A minibinder for a Bradyrhizobium cupin domain

The binder covers a surface of strands and loops, with aliphatic, aromatic and proline side chains lying beside polar and charged ones, and it reaches the target's C-terminus. The target is a cupin type-2 domain-containing protein from Bradyrhizobium, and the binder is a 70-residue minibinder that presents four strands to it.

Target sequence: MKWCLGVLIAGVLISAASAQDSPFRKELKRADLSGTNMEVITSINEIKPGDSSALHVHHGEESFYVVSGGTIELPDGKQVPFPTGTTGINRRDVPHGAFKVVGDKPIVYLSTHIVDKGVPLYDTPK

Starting binder sequence: MKYYYALQYKDGDFYNVYYEKLKDGKYKVLAASKISVNSTEDKPYRAPEDSSPSKTIKEAIEEAIKELNQ

Structure prediction before any mutation:
């Protein structure tokens, strides 16, 4: 009975919801947003060359700051800089985050999510 | 199946564009956003339900970027 090397490719599908969240995100702080039904989550994210971030949405806003920049490959294959200091706000329900890190160093960014409590932080676009 | 995503890079800014391909072969932007390196204000775009679709993907993306820069 021979092992098929193609079995390893099927391992891309991860069954745990929190594992599908993002394998690159380390939660640093979490607190209720006072006077609301929302929460504030600050995380550090590290994506190494060869790894890809998956397309997703959040049920709230995400603010981010690139602490250590690098080069990313866009979904169309074009490679572009993603420099240190890049900042942005990913808006509720706007899909984002599908890129691959390339080059020779990780990309590190700090993110703060202000999102609805009681739902997954990462969700798939409809 | 009918929903697609484009991440565009233009003049140092990033654009998320989420769109669908309609049955008649046209394309309709559903949502878009700009991540600007050169501005402190990033604005979303959520297309109205009655917005006009585009003949090509390129036109759809260009219209979204145009809306985000107005």
């Amino acid at each position: 009975m021979k092992w098929c090397l193609g079995v390893l490719i099927a391992g891309v599908l991860i069954s745990a919801a929190s594992a599908q969240d993002s394998p690159f995100r380390k939660e640093l702080k979490r607190a209720d947003l006072s006077g609301t039904n929302m929460e504030v989550i600050t995380s550090i994210n590290e994506i190494k060359p060869g790894d890809s971030s998956a397309l997703h949405v959040h049920h709230g806003e995400e603010s981010f700051y690139v602490v250590s920049g690098g080069t990313i490959e866009l979904p169309d294959g074009k490679q572009v800089p993603f420099p240190t200091g890049t900042t942005g706000i990913n808006r509720r329900d706007v899909p984002h985050g599908a890129f691959k890190v390339v080059g020779d160093k990780p990309i590190v960014y700090l993110s703060t999510h202000i999102v609805d409590k009681g739902v997954p932080l990462y969700d798939t676009p409809k | 199946m009918k929903y697609y995503y484009a991440l565009q890079y233009k003049d140092g800014d990033f654009y998320n564009v989420y769109y669908e391909k309609l049955k008649d072969g046209k394309y309709k932007v559903l949502a878009a956003s700009k991540i600007s390196v050169n501005s402190t204000e990033d604005k979303p775009y959520r297309a109205p339900e009655d917005s006009s679709p585009s003949k090509t993907i390129k036109e759809a993306i260009e219209e979204a970027i145009k809306e985000l820069n107005q």

Every structure and effect described here comes from computation, not from measurement. Each mutant is made from, and compared with, the best design up to that point, called the baseline. Substitutions are always in the binder.

Q: I need a binder at least as good as the baseline. Is the R46Y mutant predicted to clear that bar?

A: Yes, and by a wide margin. In the binder's fourth strand, R46 hydrogen bonds to the backbone of target R92. Tyrosine keeps that bond and also rests against target V94. Binder S33 gains contact with V94, while binder Y5 loses target P95. The benefit plausibly comes from combining a polar tip with a ring that covers a hydrophobic neighbor. R46Y joins the baseline.

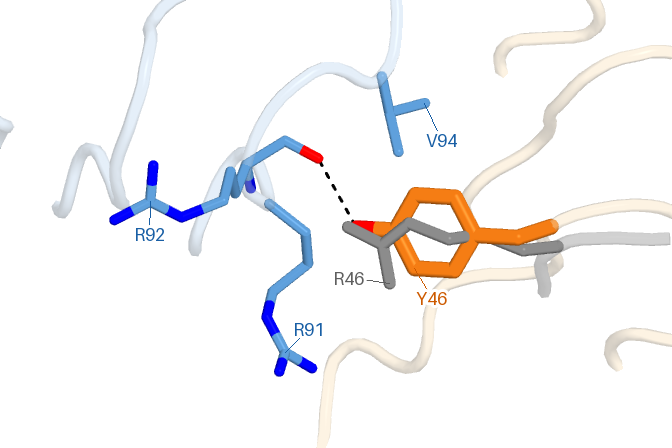
R46Y near target R91, R92 and V94, with the old side chain in gray, the new one in orange and target residues in blue. Only one of the repeated predictions is pictured each time, with dashes for its possible hydrogen bonds; the text goes by what most predictions agree on, which may be fewer bonds.

Q: Does D42E make the binder less effective in the prediction?

A: Yes, much less effective. Binder D42 sits in a loop, hydrogen bonding to the backbone of target I89 and, through its own backbone, to target R91. Glutamate makes neither bond and only grazes those residues. The charge is the same, so the extra methylene probably spoils a close geometric fit. D42 stays.

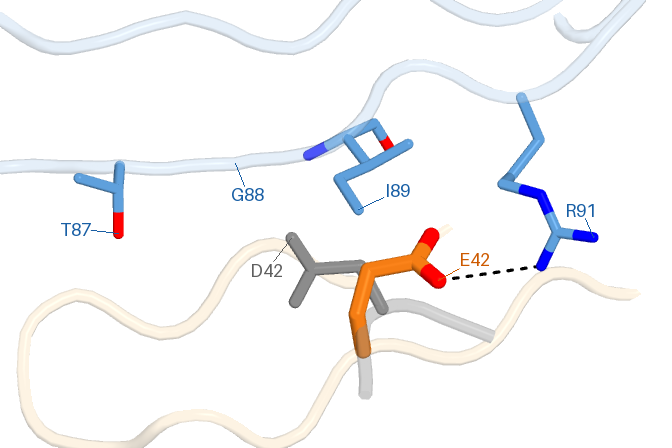
D42E beside target T87, G88, I89 and R91.

Q: Does L7I leave the predicted affinity intact?

A: No, predicted affinity drops. Binder L7, in the first strand, lies against target L74 and P75, and isoleucine reaches the same pair. The contacts therefore do not explain the loss, although branching nearer the backbone may fit less snugly. Leucine is kept.

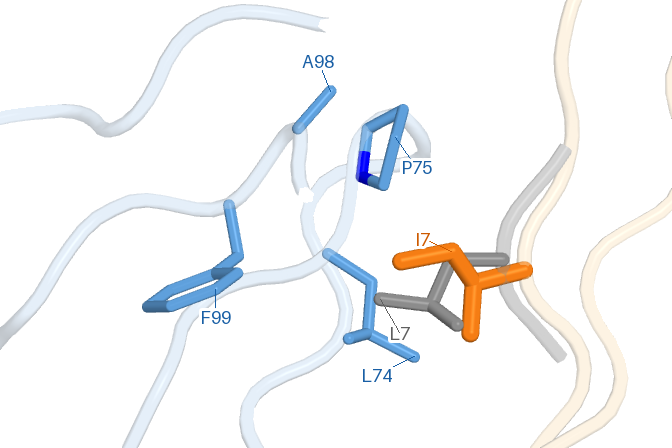
L7I with target L74, P75, A98 and F99.

Q: Does Y46K disrupt the modelled association with the target?

A: Yes, severely. Tyrosine's bond to the target R92 backbone and its contact with V94 both disappear, and binder S33 also leaves V94. Lysine finds no lasting partner. Although it is positive like the original arginine, its flexible chain and single amino group apparently cannot hold the backbone bond. The baseline keeps Y46.

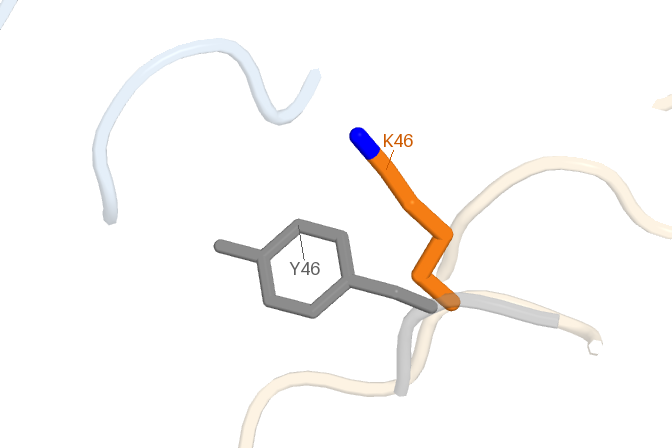
Y46K, with the old binder laid onto the new pose and no target residue close enough to be drawn.

Q: Sort P44V by its prediction: stronger binder, weaker binder, or no change.

A: Essentially no change. In the fourth strand, proline and valine both lie against target R91. Binder Y5 regains target P95, while three interactions go: binder S33 with target V94, binder I35 with target F64, and the backbone bond from binder D42 to R91. One small nonpolar side chain seems able to replace another here. With no clear gain, the baseline retains P44.

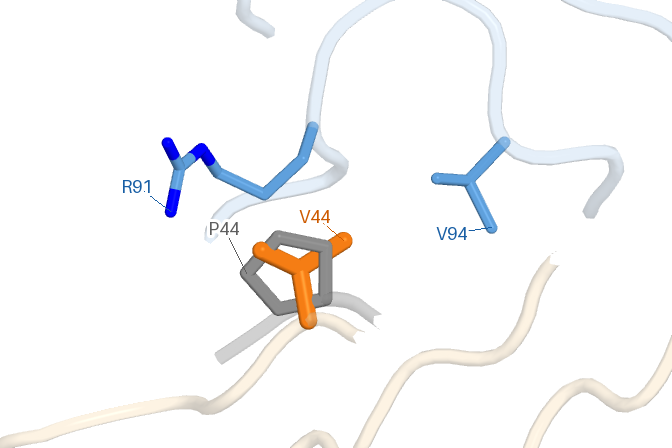
P44V next to target R91 and V94.

Q: Is the double mutant L7V and F14Q predicted to be at least as good as the baseline?

A: No, it falls far short. In the baseline, binder L7 meets target L74 and P75, and binder F14, in the second strand, covers target I72, V80 and F82. The mutant cannot be placed reliably, so its contacts are unknown. Shortening one side chain and making the other polar probably weakens this hydrophobic patch, but their shares cannot be separated. Neither is kept.

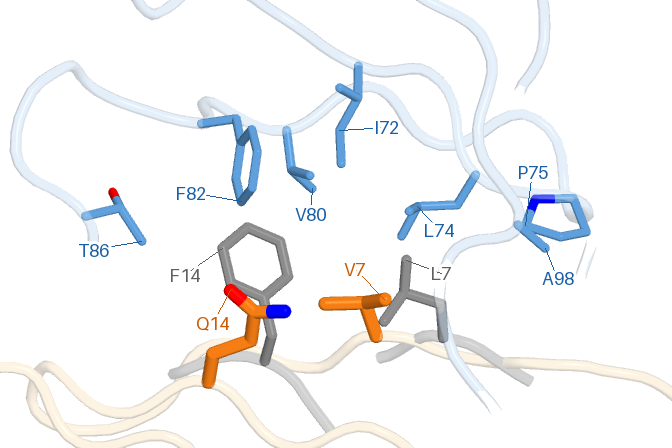
L7V and F14Q with target I72, L74, P75, V80, F82, T86 and A98.

Q: Does Y46F render the binder less effective at binding, as modelled?

A: Yes, far less effective. Phenylalanine still touches target V94 and adds D93, but without the hydroxyl it loses the bond to the R92 backbone. Binder Y18 gains target L55, while the S33 contact with V94 and the D42 backbone bond to R91 are lost. Together with the lysine result, this suggests that the hydrogen bond matters and a ring alone is insufficient. Y46 remains.

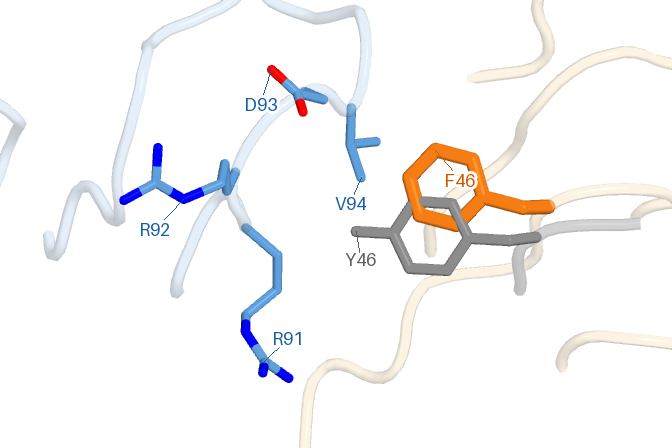
Y46F beside target R91, R92, D93 and V94.

Q: Is computed affinity preserved with P44E?

A: No, computed affinity falls sharply. Glutamate keeps proline's contact with target R91 and even adds a salt bridge to it. The mutant loses the same three interactions as P44V, which was tolerated, so those losses alone do not explain the result. The cost of stripping water from a carboxylate may outweigh the bridge. Proline stays.

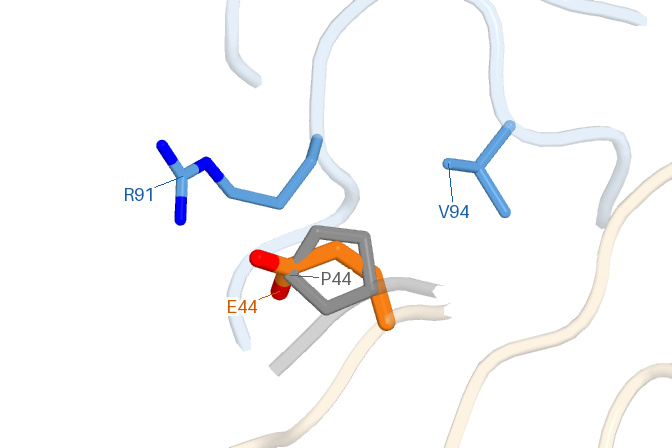
P44E with target R91 and V94.

Q: Are Y9W and F14V together expected to disrupt association?

A: Yes, heavy disruption is expected. Binder Y9, in the first strand, normally lies against target V80 and P81, sharing V80 with binder F14. The prediction settles on no dependable arrangement for the mutant. A larger ring at 9 might crowd the patch, or valine at 14 might leave it underfilled, and this pair cannot distinguish the two. Both substitutions are dropped.

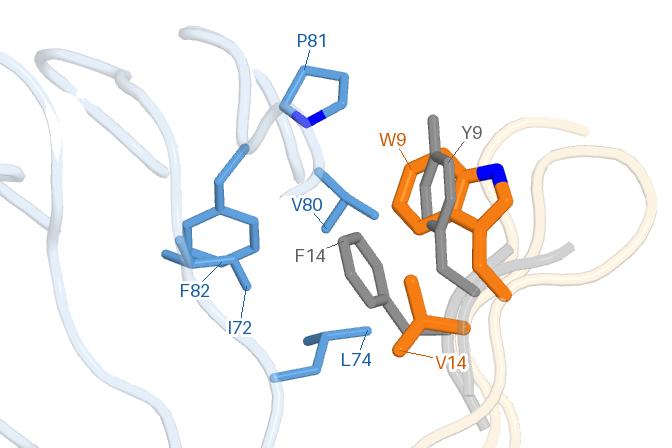
Y9W and F14V with target I72, L74, V80, P81 and F82.

Q: Which predicted bin does F14I belong in: stronger binder, weaker binder, or no change?

A: Weaker binder. Of phenylalanine's three target partners, isoleucine keeps only F82, and the binder shifts. Binder K2 now touches target K126 and bonds to its backbone, and binder Y4 meets target L55, but binder Y5 loses target L55, P75 and H96. Hydrophobicity alone seems inadequate here, with a broad ring needed to span the patch. F14 is retained.

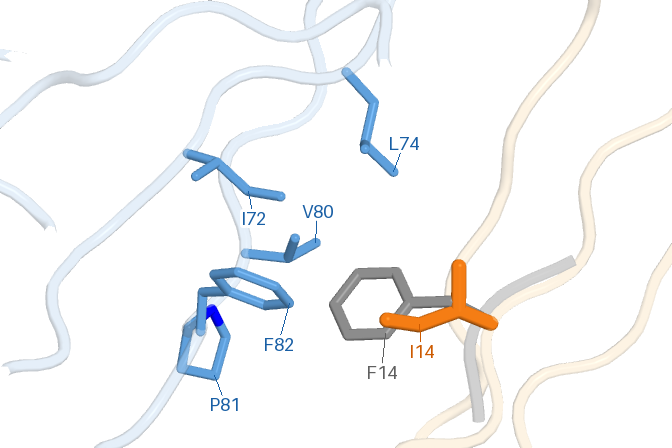
F14I with target I72, L74, V80, P81 and F82.

Q: Does the Y18F mutant meet the bar set by the baseline in the prediction?

A: No, it misses badly. Binder Y18, in the second strand, sits against target P95 and P125. With phenylalanine, the binder's position becomes uncertain. Only a hydroxyl has been removed, which suggests a polar role for that group, though those two proline contacts do not reveal one. Tyrosine stays.

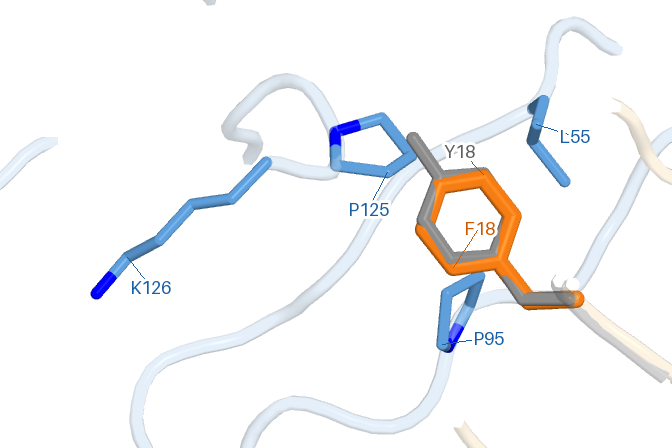
Y18F near target L55, P95, P125 and K126.

Q: Is P44D predicted to make the binder less effective?

A: Yes, much less effective. Like glutamate, aspartate keeps the contact with target R91 and forms a salt bridge to it. Binder S33 loses target V94, and binder D42 loses its backbone bond to R91. Two acids of different lengths now fare poorly where proline and valine are accepted, suggesting that the site prefers a nonpolar side chain despite the nearby positive charge. P44D is discarded.

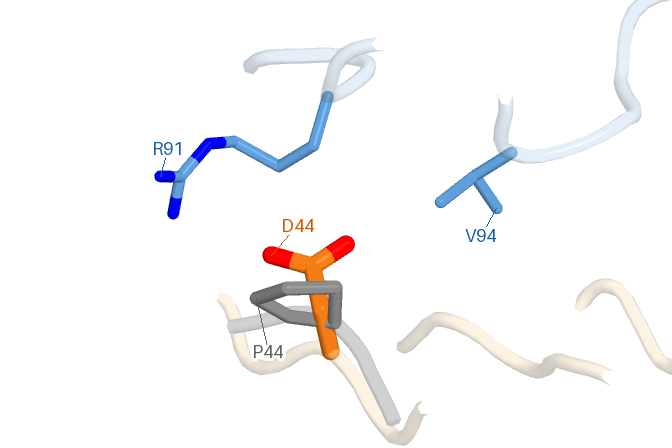
P44D beside target R91 and V94.

Q: Do Y18M and D42I together leave the modelled affinity intact?

A: No, modelled affinity drops steeply. No trustworthy placement emerges to show new contacts. Methionine lacks the ring that met target P95 and P125, and isoleucine has no side-chain group to bond with the target I89 backbone. Both positions have already proved sensitive, so either could be responsible. The baseline is unchanged.

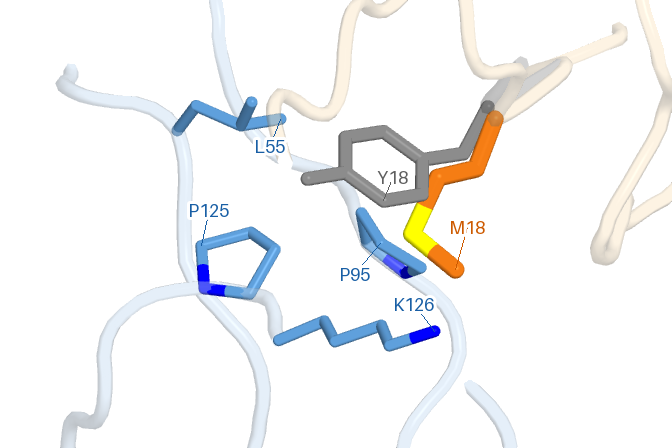
Y18M with target L55, P95, P125 and K126, the mutant laid onto the earlier design's pose.

Q: Does Y3K disrupt the predicted association?

A: No, association is predicted to improve. Binder Y3, in the first strand, touches K126, the target's last residue. Lysine keeps that contact and adds a hydrogen bond to the K126 backbone. Pairing two lysines may look unfavorable, but a chain's end can carry a free carboxylate, which would suit a positive donor. Y3K joins R46Y in the baseline.

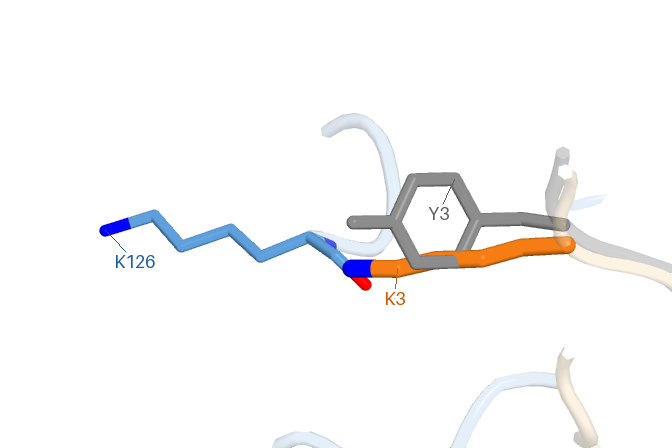
Y3K next to target K126.

Q: Sort I35Q by its computed effect: stronger binder, weaker binder, or no change.

A: A much weaker binder. In the third strand, binder I35 rests on target F64 and G88. Glutamine keeps both contacts and adds a hydrogen bond to target N90. That bond probably fails to repay the cost of putting a polar amide against a hydrophobic surface. Isoleucine is kept.

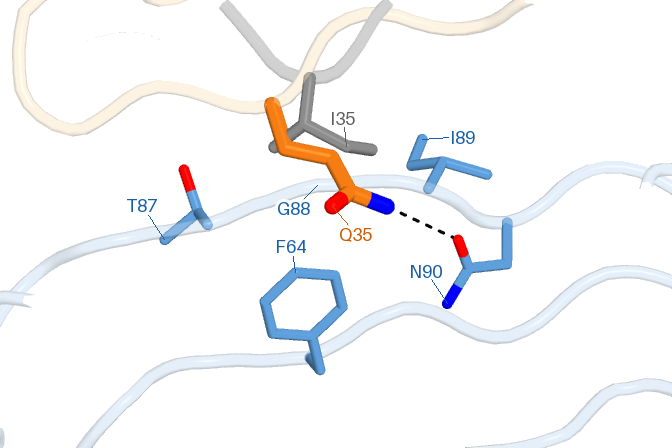
I35Q with target F64, T87, G88, I89 and N90.

Q: With K3 in the baseline, is D42E predicted to match or surpass it?

A: No, it again falls well short. Aspartate's bonds to target I89 and R91 give way to glancing contact with G88, I89 and R91. The same result in a second background supports the idea that this loop needs the shorter acid. D42 stays.

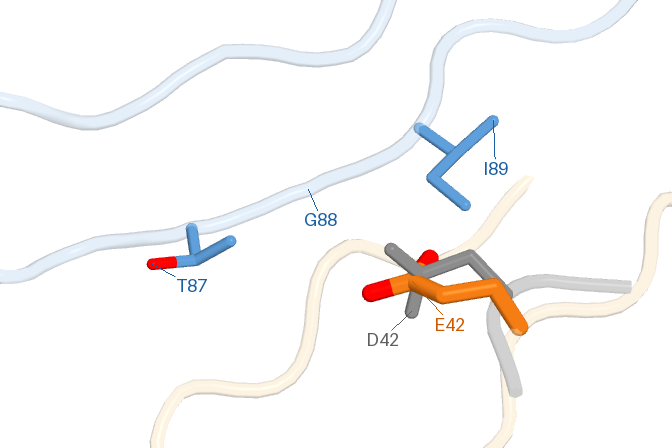
D42E near target T87, G88 and I89.

Q: Do D42E and Y46R together make the binder less effective in the model?

A: Yes, far less effective. Binder E42 lies against target I89 without either of aspartate's hydrogen bonds. Binder R46 merely brushes target R92 and D93, lacking tyrosine's backbone bond and V94 contact. D42E is very costly on its own, so this mutant says little about arginine itself. Neither substitution is carried forward.

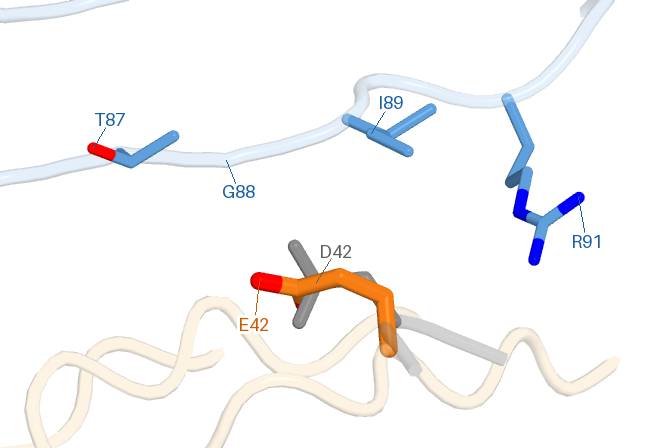
D42E in the double mutant, with target T87, G88, I89 and R91.

Q: Do P44V and Y46R together leave the predicted affinity as it is?

A: No, predicted affinity increases. Valine takes over proline's contact with target R91, and arginine holds the bond to the target R92 backbone while giving up V94. Binder Y18 gains target L55, and binder D42 loses its backbone bond to R91. These contacts do not readily explain the gain. Valine alone was neutral earlier, and arginine was inferior to tyrosine alongside P44 and Y3, so the effect seems to depend on context and cannot be credited to either substitution. Both enter the baseline.

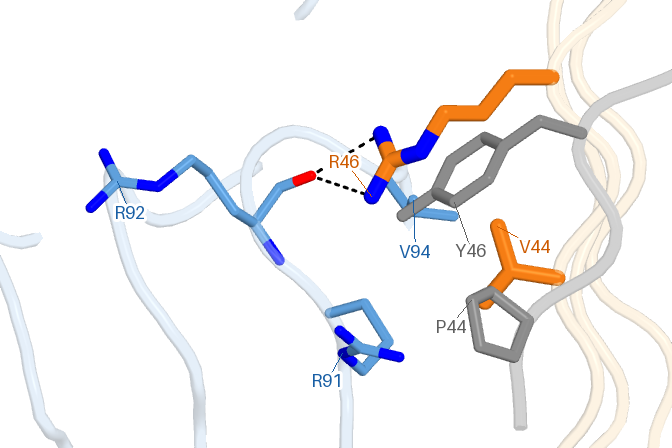
P44V and Y46R with target R91, R92 and V94.

This last mutant is the best design overall, with a confidently modelled interface and a prediction far better than the start. It differs from the starting binder by Y3K and P44V, since position 46 has returned to arginine.

Final binder sequence: MKKYYALQYKDGDFYNVYYEKLKDGKYKVLAASKISVNSTEDKVYRAPEDSSPSKTIKEAIEEAIKELNQ

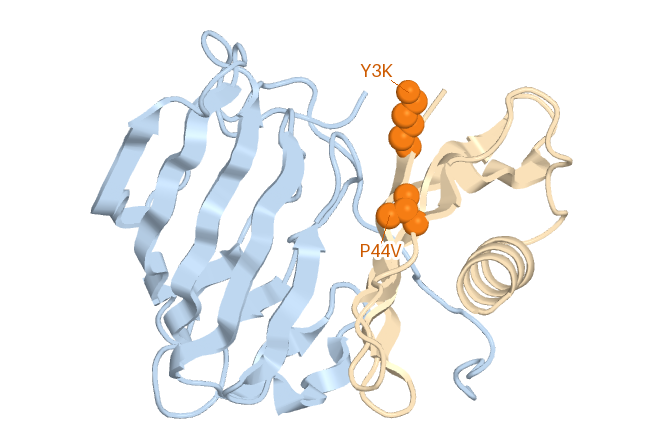
The whole final complex, with the target in pale blue, the binder in pale orange and the side chains that differ from the start as orange spheres.

Against this target, the predictions favor well-fitted hydrophobic side chains on the binder's strands: F14 across target I72, V80 and F82, L7 against L74 and P75, and I35 against F64 and G88. Binder Y18 is favored with its hydroxyl, and in the final model it touches target L55, P95 and P125 and bonds to the K126 backbone. Binder Y5, Y9 and N16 also line the interface, though none was tested on its own.

Among polar contacts, the predictions favor hydrogen bonds to the target's backbone: lysine at binder position 3 to K126, aspartate at 42 to I89, and tyrosine or arginine at 46 to R92. Position 44 suits a compact nonpolar residue, with valine and R46 the best pairing seen. The predictions disfavor acids at 44 and glutamine at 35, even though these add a salt bridge or a hydrogen bond, as well as lysine at 46 and isoleucine at 14. They also warn against the seemingly conservative L7I, Y18F, D42E and Y46F, because shape, reach and a single hydroxyl all appear to count on this surface.